Interviewer: This site on an anti-anti-sigma factor from Vibrionaceae mixes strand backbone, hydrophobic side chains and acidic residues. How does a nanobody satisfy all three?

Designer: In principle, by pairing backbones, burying nonpolar surface and matching charges. All structures and binding outcomes here are computed estimates, with nothing measured.

Interviewer: The target sequence is: MDCLLGESLEISTVMDAKIQYAEWLKQSSLLRVNASQVSKVDTAGVQLLASLFVSAKQLNVAIELSESSAVLTEAFVTLGLTSVFNDETDG

The starting nanobody, numbered sequentially, is: EVQLVESGGGLVQAGGFLRLSCELRGSVLGFNTRAWFRQAPGKEREFVAGMFKNENYAEFVKGRFTISRDNAKSTVYLQMSSLKPEDTAIYFCARSLRYRFSSGEEDYHYWGRGTQVTVSS

Structure prediction before any mutation:
Amino acid sequence: MDCLLGESLEISTVMDAKIQYAEWLKQSSLLRVNASQVSKVDTAGVQLLASLFVSAKQLNVAIELSESSAVLTEAFVTLGLTSVFNDETDG
Amino acid sequence: EVQLVESGGGLVQAGGFLRLSCELRGSVLGFNTRAWFRQAPGKEREFVAGMFKNENYAEFVKGRFTISRDNAKSTVYLQMSSLKPEDTAIYFCARSLRYRFSSGEEDYHYWGRGTQVTVSS
């Protein structure tokens, strides 16, 4: 299932995004999340996106994040959230 | 543009050894369960070995093959020893986007092109 993120992952959009992420998790066993349009982020928006991936782990839903913009990638690294994807970094 | 690239296949005599490598190329975020499968001529593709937190092996290769991982190189290895002619097959590496182990090929989302292993008698 192809899942396109909007331009803004920020506190102003997190309530709508939370509903959308929940619907995605219900609809498919594979989520291909596309971040090509993401140009604005804040801590709340990025943390909610990370929680989507935590939920996918718990629900055994396959998921990937593709075409991440520089702003989103930097936010993930700065916030220390890349470990949600890779158990290997935790040892 | 995620790509899995196998190497290390070739022709070897029975009783010999080979080390297969599988490099993950491309920038991808997500879960990264890795496995080796093989397909002999006229047979179904079958699970050989997998890595999710722990090593897992198909019964037929247990004790002869070892899977390992080098995270710095984004590479998974299959060390094969005591090779037999029946090990002759195309060996594929695969990546699952699920956060779990699976021996089922349907749970794998990225596949390499395969590397030929031929074991002569």

The first step combines N32R in CDR1 and F52Y in CDR2, where neither old residue has a steady target contact. Do the predictions make it worth pursuing?

Designer: Yes, it is predicted to bind better and becomes the running best. The binder's Arg32 hydrogen-bonds to the target's Ile63 backbone, while Tyr52 finds no steady partner. The pose shifts: the binder's Phe31 leaves target Ala56, Lys57 and Ile63, and its Tyr99 gains Ala56 and Ile63. Neither mutation alone can take credit yet.

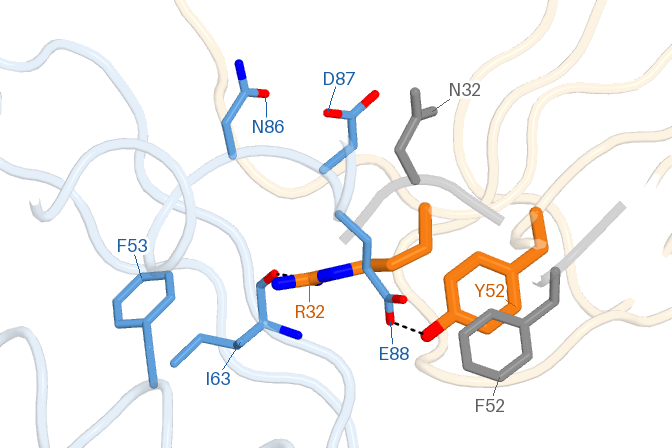
N32R and F52Y near target Ile63 and Asp87, with old side chains gray, new ones orange and target residues blue. Here and below, any dashes link polar atoms that lie close in one sampled model; the text goes by what most predictions agree on, which may be fewer bonds.

Interviewer: R32N replaces the arginine bonded to the target's Ile63. Is predicted binding stronger or weaker?

Designer: Much weaker, with no reliable pose. Tyr52 alone cannot sustain the gain, and asparagine is probably too short to reach that backbone. Arg32 stays.

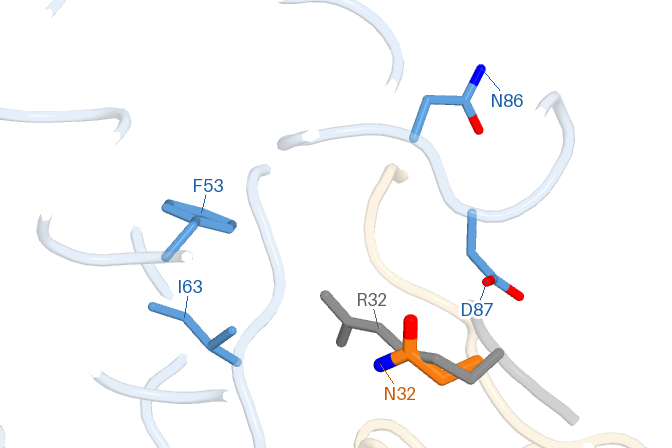
R32N near target Phe53, Ile63 and Asp87.

Interviewer: Y57R changes a CDR2 tyrosine with no steady target contact. What happens to predicted affinity?

Designer: It rises, making this the running best. Arg57 has no steady contact either, but the binder's framework Arg69 gains a salt bridge to the target's Asp90. Extra positive charge may suit this acidic surface, though no direct contact explains the gain.

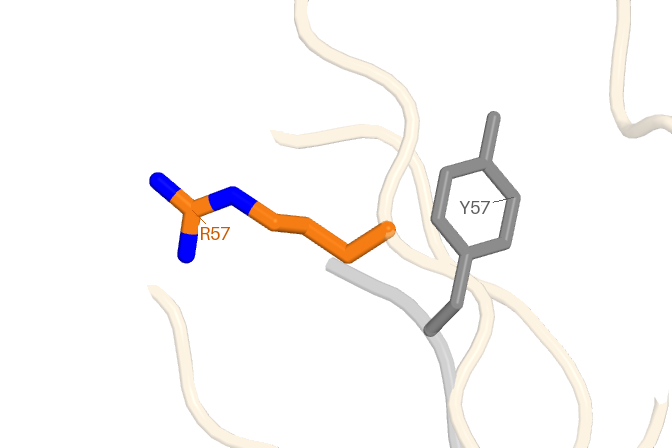
Y57R, with no target residue close enough to draw.

Interviewer: Next come F31Y, L97E and Y110L. The binder's Phe31 grazes target Glu88. In CDR3, Leu97 packs against target Glu64, and Tyr110 hydrogen-bonds to target Arg32 and Glu64. Is predicted recognition compromised?

Designer: Yes, severely, and no dependable pose emerges. Glu97 could repel the target's Glu64, and Leu110 lacks tyrosine's hydroxyl, but the three effects cannot be separated.

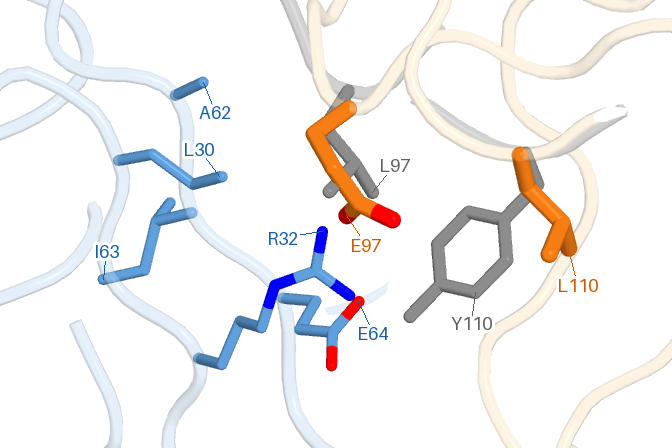
L97E and Y110L overlaid on the earlier pose, near target Arg32 and Glu64.

Interviewer: Now K53R, N54R and R98S. In CDR2, Lys53 rests against target Asp87, close to the like-charged target Lys57, and Asn54 hydrogen-bonds to target Thr89. CDR3's Arg98 brushes target Asn60 and Ala62. Is this worth pursuing?

Designer: Yes, predicted binding improves, and all three enter the running best. Arg53, still near Lys57, forms a salt bridge to target Asp90 as the binder's Arg69 loses its own. Arg54 packs against target Gly91, Ser98 remains peripheral, and the binder's Tyr99 adds target Val61. Any of these changes could contribute.

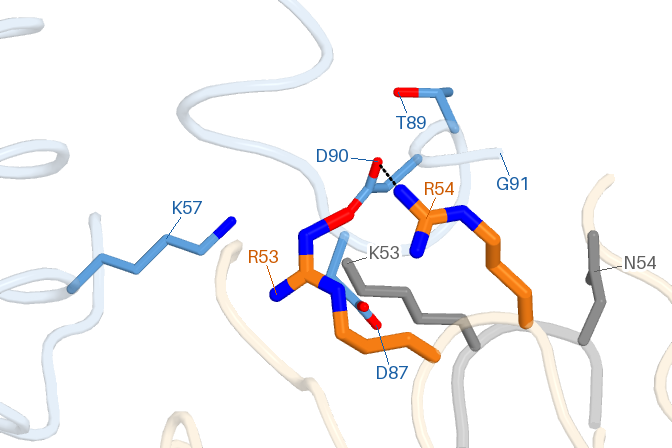
K53R and N54R near target Lys57, Asp87, Asp90 and Gly91.

Interviewer: Take R32M with R54F. The binder's Arg32 bonds to the target's Ile63 backbone and now lies against its Asp87, while Arg54 contacts its Gly91. Stronger or weaker, as modelled?

Designer: Far weaker, without a credible pose. Methionine is long but cannot donate arginine's hydrogen bond, a plausible cause, though Phe54 may also matter.

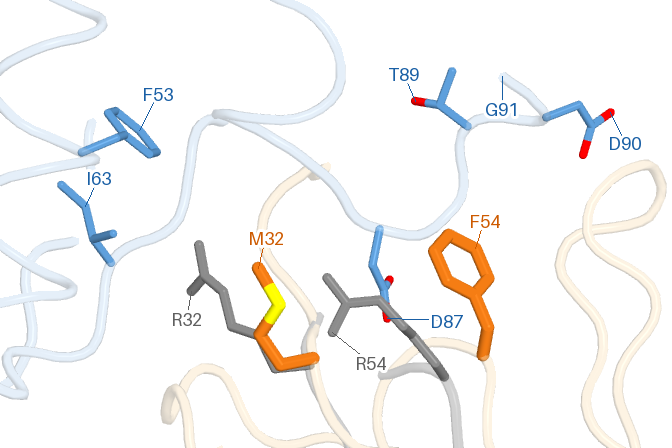
R32M and R54F near target Ile63, Asp87 and Gly91.

Interviewer: G30N and R34H both alter CDR1. Gly30 pairs backbone to backbone with target Phe85, and Arg34 forms a salt bridge with target Glu88. How does predicted affinity change?

Designer: It falls sharply, and the pose becomes uncertain. A side chain at position 30 may crowd the pairing, and the shorter, mostly neutral histidine would struggle to keep the bridge.

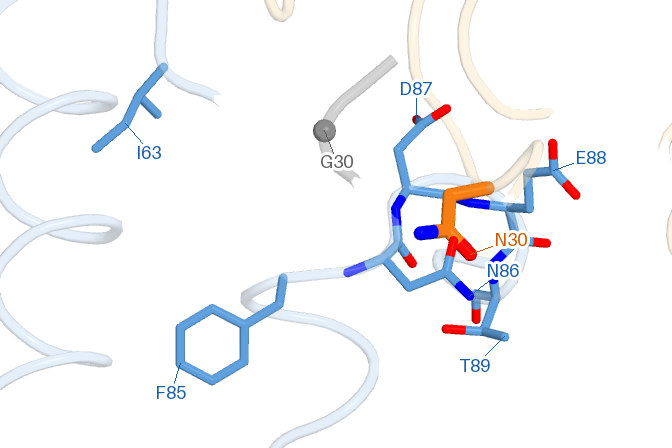
G30N overlaid on the earlier pose, near target Phe85 and Asn86.

Interviewer: Consider S27G and S98R. CDR1's Ser27 pairs its backbone with target Glu67, while Ser98 skims target Asn60 and Ala62. Does modelled recognition suffer?

Designer: Yes, badly, leaving no trustworthy pose. Glycine keeps the backbone groups but may loosen the loop. The returning Arg98 could also be responsible.

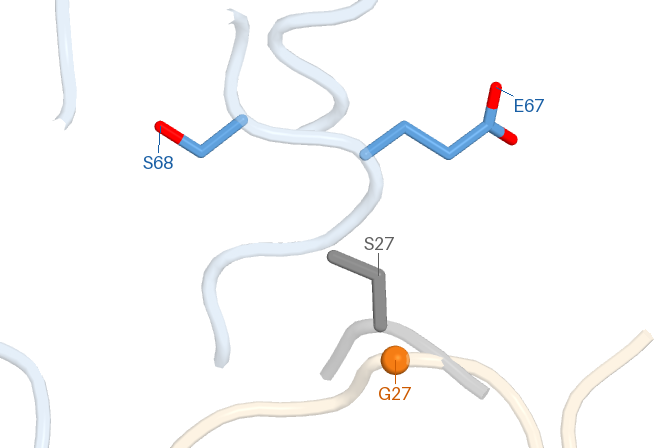
S27G beside target Glu67 and Ser68.

Interviewer: R32H changes only the arginine contacting the target's Ile63 and Asp87. Is that one worth pursuing?

Designer: No, it is predicted to bind much worse, with no settled pose. Histidine, like asparagine, can donate hydrogen bonds, so this position probably also needs arginine's reach, its charge or both.

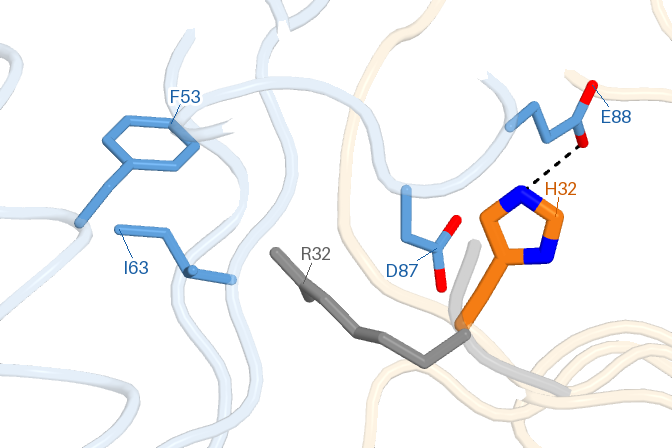
R32H near target Ile63, Asp87 and Glu88.

Interviewer: F31N replaces a CDR1 ring that only grazes target Asp87. Is binding expected to be stronger or weaker?

Designer: Much weaker, and no convincing pose appears. So light a contact doesn't explain that. The ring may instead support the loop's shape.

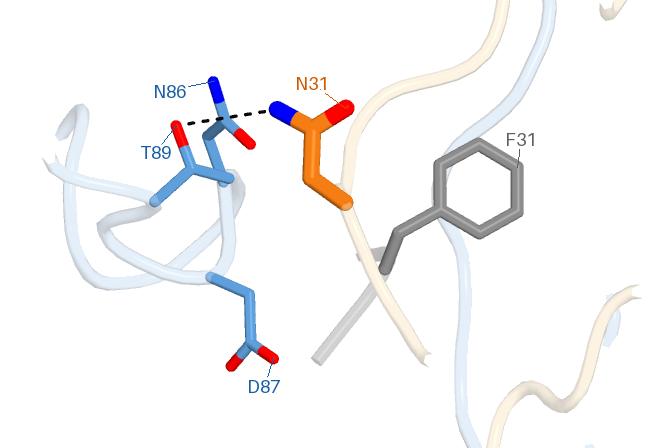
F31N near target Asn86, Asp87 and Thr89.

Interviewer: R32N and R34N together replace the arginines at target Ile63 and Asp87, and at target Glu88, respectively. Describe the change in predicted affinity.

Designer: It drops steeply, with no reliable pose. Two positive charges vanish beside an acidic patch, but R32N was already damaging alone, so this says little about Arg34.

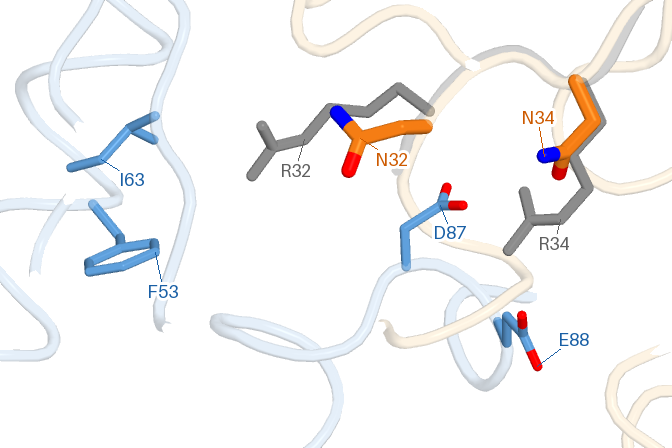
R32N and R34N overlaid on the earlier pose, near target Ile63, Asp87 and Glu88.

Interviewer: Then G30F, L97V and R100E. The binder's Gly30 pairs with target Phe85, Leu97 leans on target Glu64, and CDR3's Arg100 brushes target Asn60. Is predicted recognition compromised?

Designer: Yes, heavily, and the pose is unresolved. Crowding at position 30 would fit both this step and G30N, but shortening Leu97 or reversing Arg100's charge could also contribute.

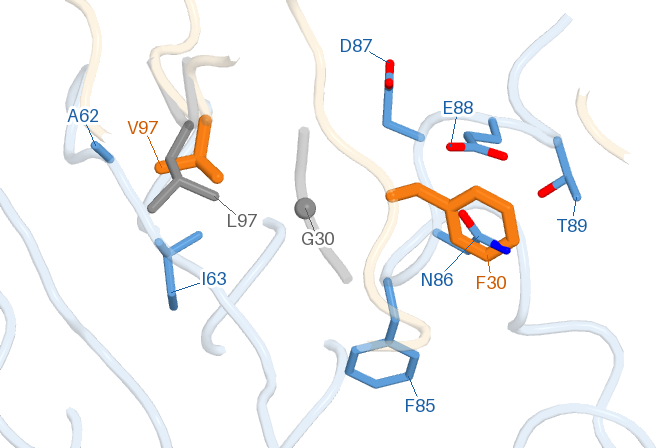
G30F and L97V overlaid on the earlier pose, near target Ile63 and Phe85.

Interviewer: R54N reverts the residue packed against target Gly91. Is it worth pursuing?

Designer: Not for binding, which is predicted to be about unchanged, so Arg54 stays. Asn54 lightly touches target Glu88 and Asp90, and the binder's Arg53 loses its bridge to Asp90. Apparently neither that bridge nor the Gly91 contact is essential.

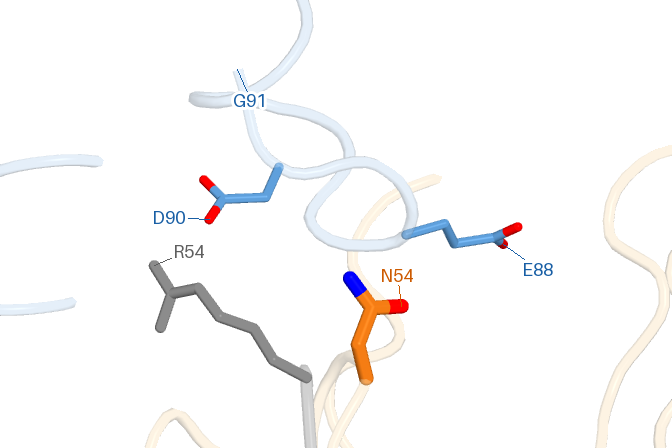
R54N near target Glu88, Asp90 and Gly91.

Interviewer: With S27Y and R100T, the old residues pair with the target's Glu67 backbone and skim its Asn60, respectively. Stronger or weaker in the prediction?

Designer: Far weaker, with no dependable pose. Tyrosine may be too bulky for the pairing, although losing Arg100's charge is another candidate.

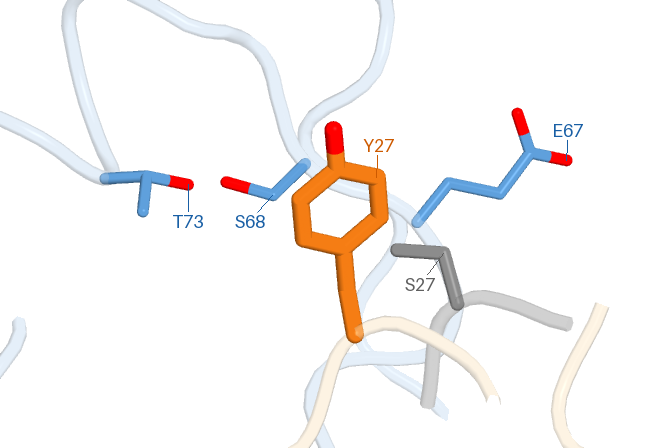
S27Y near target Glu67, Ser68 and Thr73.

Interviewer: S27A comes with L29V. Ser27 pairs with target Glu67. Its CDR1 neighbor Leu29 pairs with the target's Leu65 backbone and packs against Leu65, Phe85 and Asn86 there. What does predicted affinity do?

Designer: It falls a long way, and no credible pose remains. Valine may underfill that largely hydrophobic patch. Yet glycine, tyrosine and alanine at position 27 all appear in much weaker variants, so serine itself may matter.

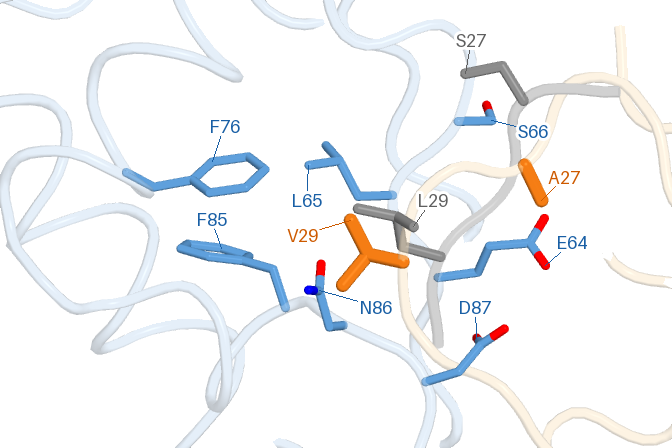
S27A and L29V near target Leu65, Phe85 and Asn86.

Interviewer: R53K replaces the arginine that bridges to target Asp90 and sits near target Lys57. Does that compromise recognition?

Designer: No, predicted recognition is essentially unaffected, and the running best stands. Lys53 keeps the bridge and the like-charged neighbor, so either base seems to serve. With R54N also neutral, R98S may explain their joint gain, but it is never isolated.

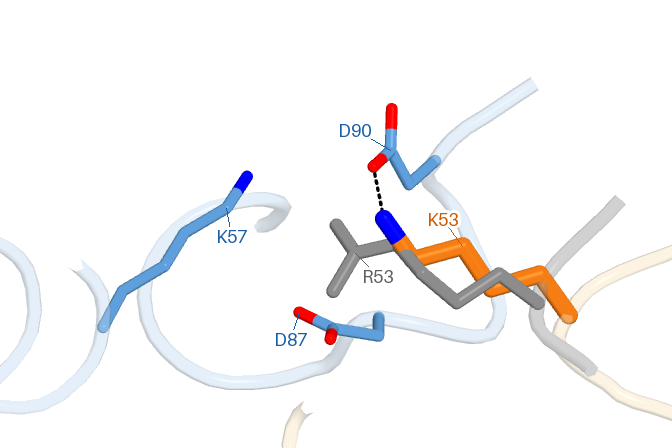
R53K near target Lys57, Asp87 and Asp90.

Interviewer: Which design is best overall?

Designer: The one carrying N32R, F52Y, K53R, N54R, Y57R and R98S. It is predicted to bind far better than the start, with a confidently modelled interface.

Its sequence is: EVQLVESGGGLVQAGGFLRLSCELRGSVLGFRTRAWFRQAPGKEREFVAGMYRRENRAEFVKGRFTISRDNAKSTVYLQMSSLKPEDTAIYFCARSLSYRFSSGEEDYHYWGRGTQVTVSS

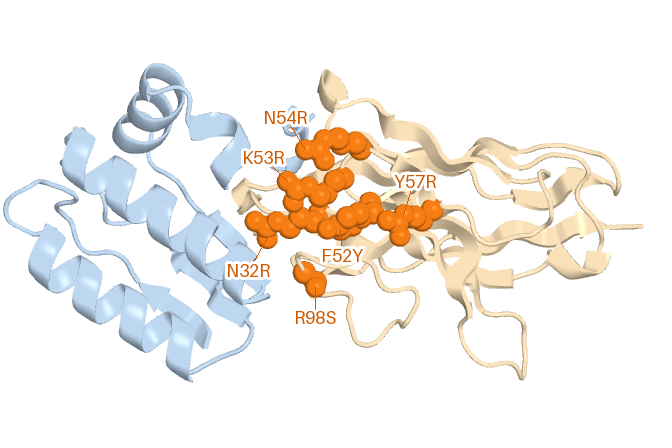
The final complex, with the target pale blue, the binder pale orange and side chains differing from the start as orange spheres.

Interviewer: So what does this target want from a binder?

Designer: The predictions favor a CDR1 whose Ser27, Leu29 and Gly30 pair backbones with target Glu67, Leu65 and Phe85, with leucine supplying hydrophobic packing. The clearest side-chain preferences, each supported by single mutations, are the binder's Arg32, reaching the target's Ile63 backbone, and its Phe31, despite scant contact.

They also favor positive charge toward the acidic tail: the binder's Arg34 and Arg95 bridge to target Glu88, and Arg57 helps without steady contact. Position 53 accepts lysine or arginine, and position 54 asparagine or arginine. In CDR3, Tyr99's ring covers target Ala56, Lys57, Val61 and Ile63, while Leu97 and Tyr110 meet target Glu64.

Avoid shorter, uncharged replacements for the binder's Arg32 and a small polar one for Phe31. More tentatively, because these changes only come in combinations, avoid replacing Ser27, shortening Leu29, enlarging Gly30, neutralizing Arg34 or placing an acid beside the target's Glu64.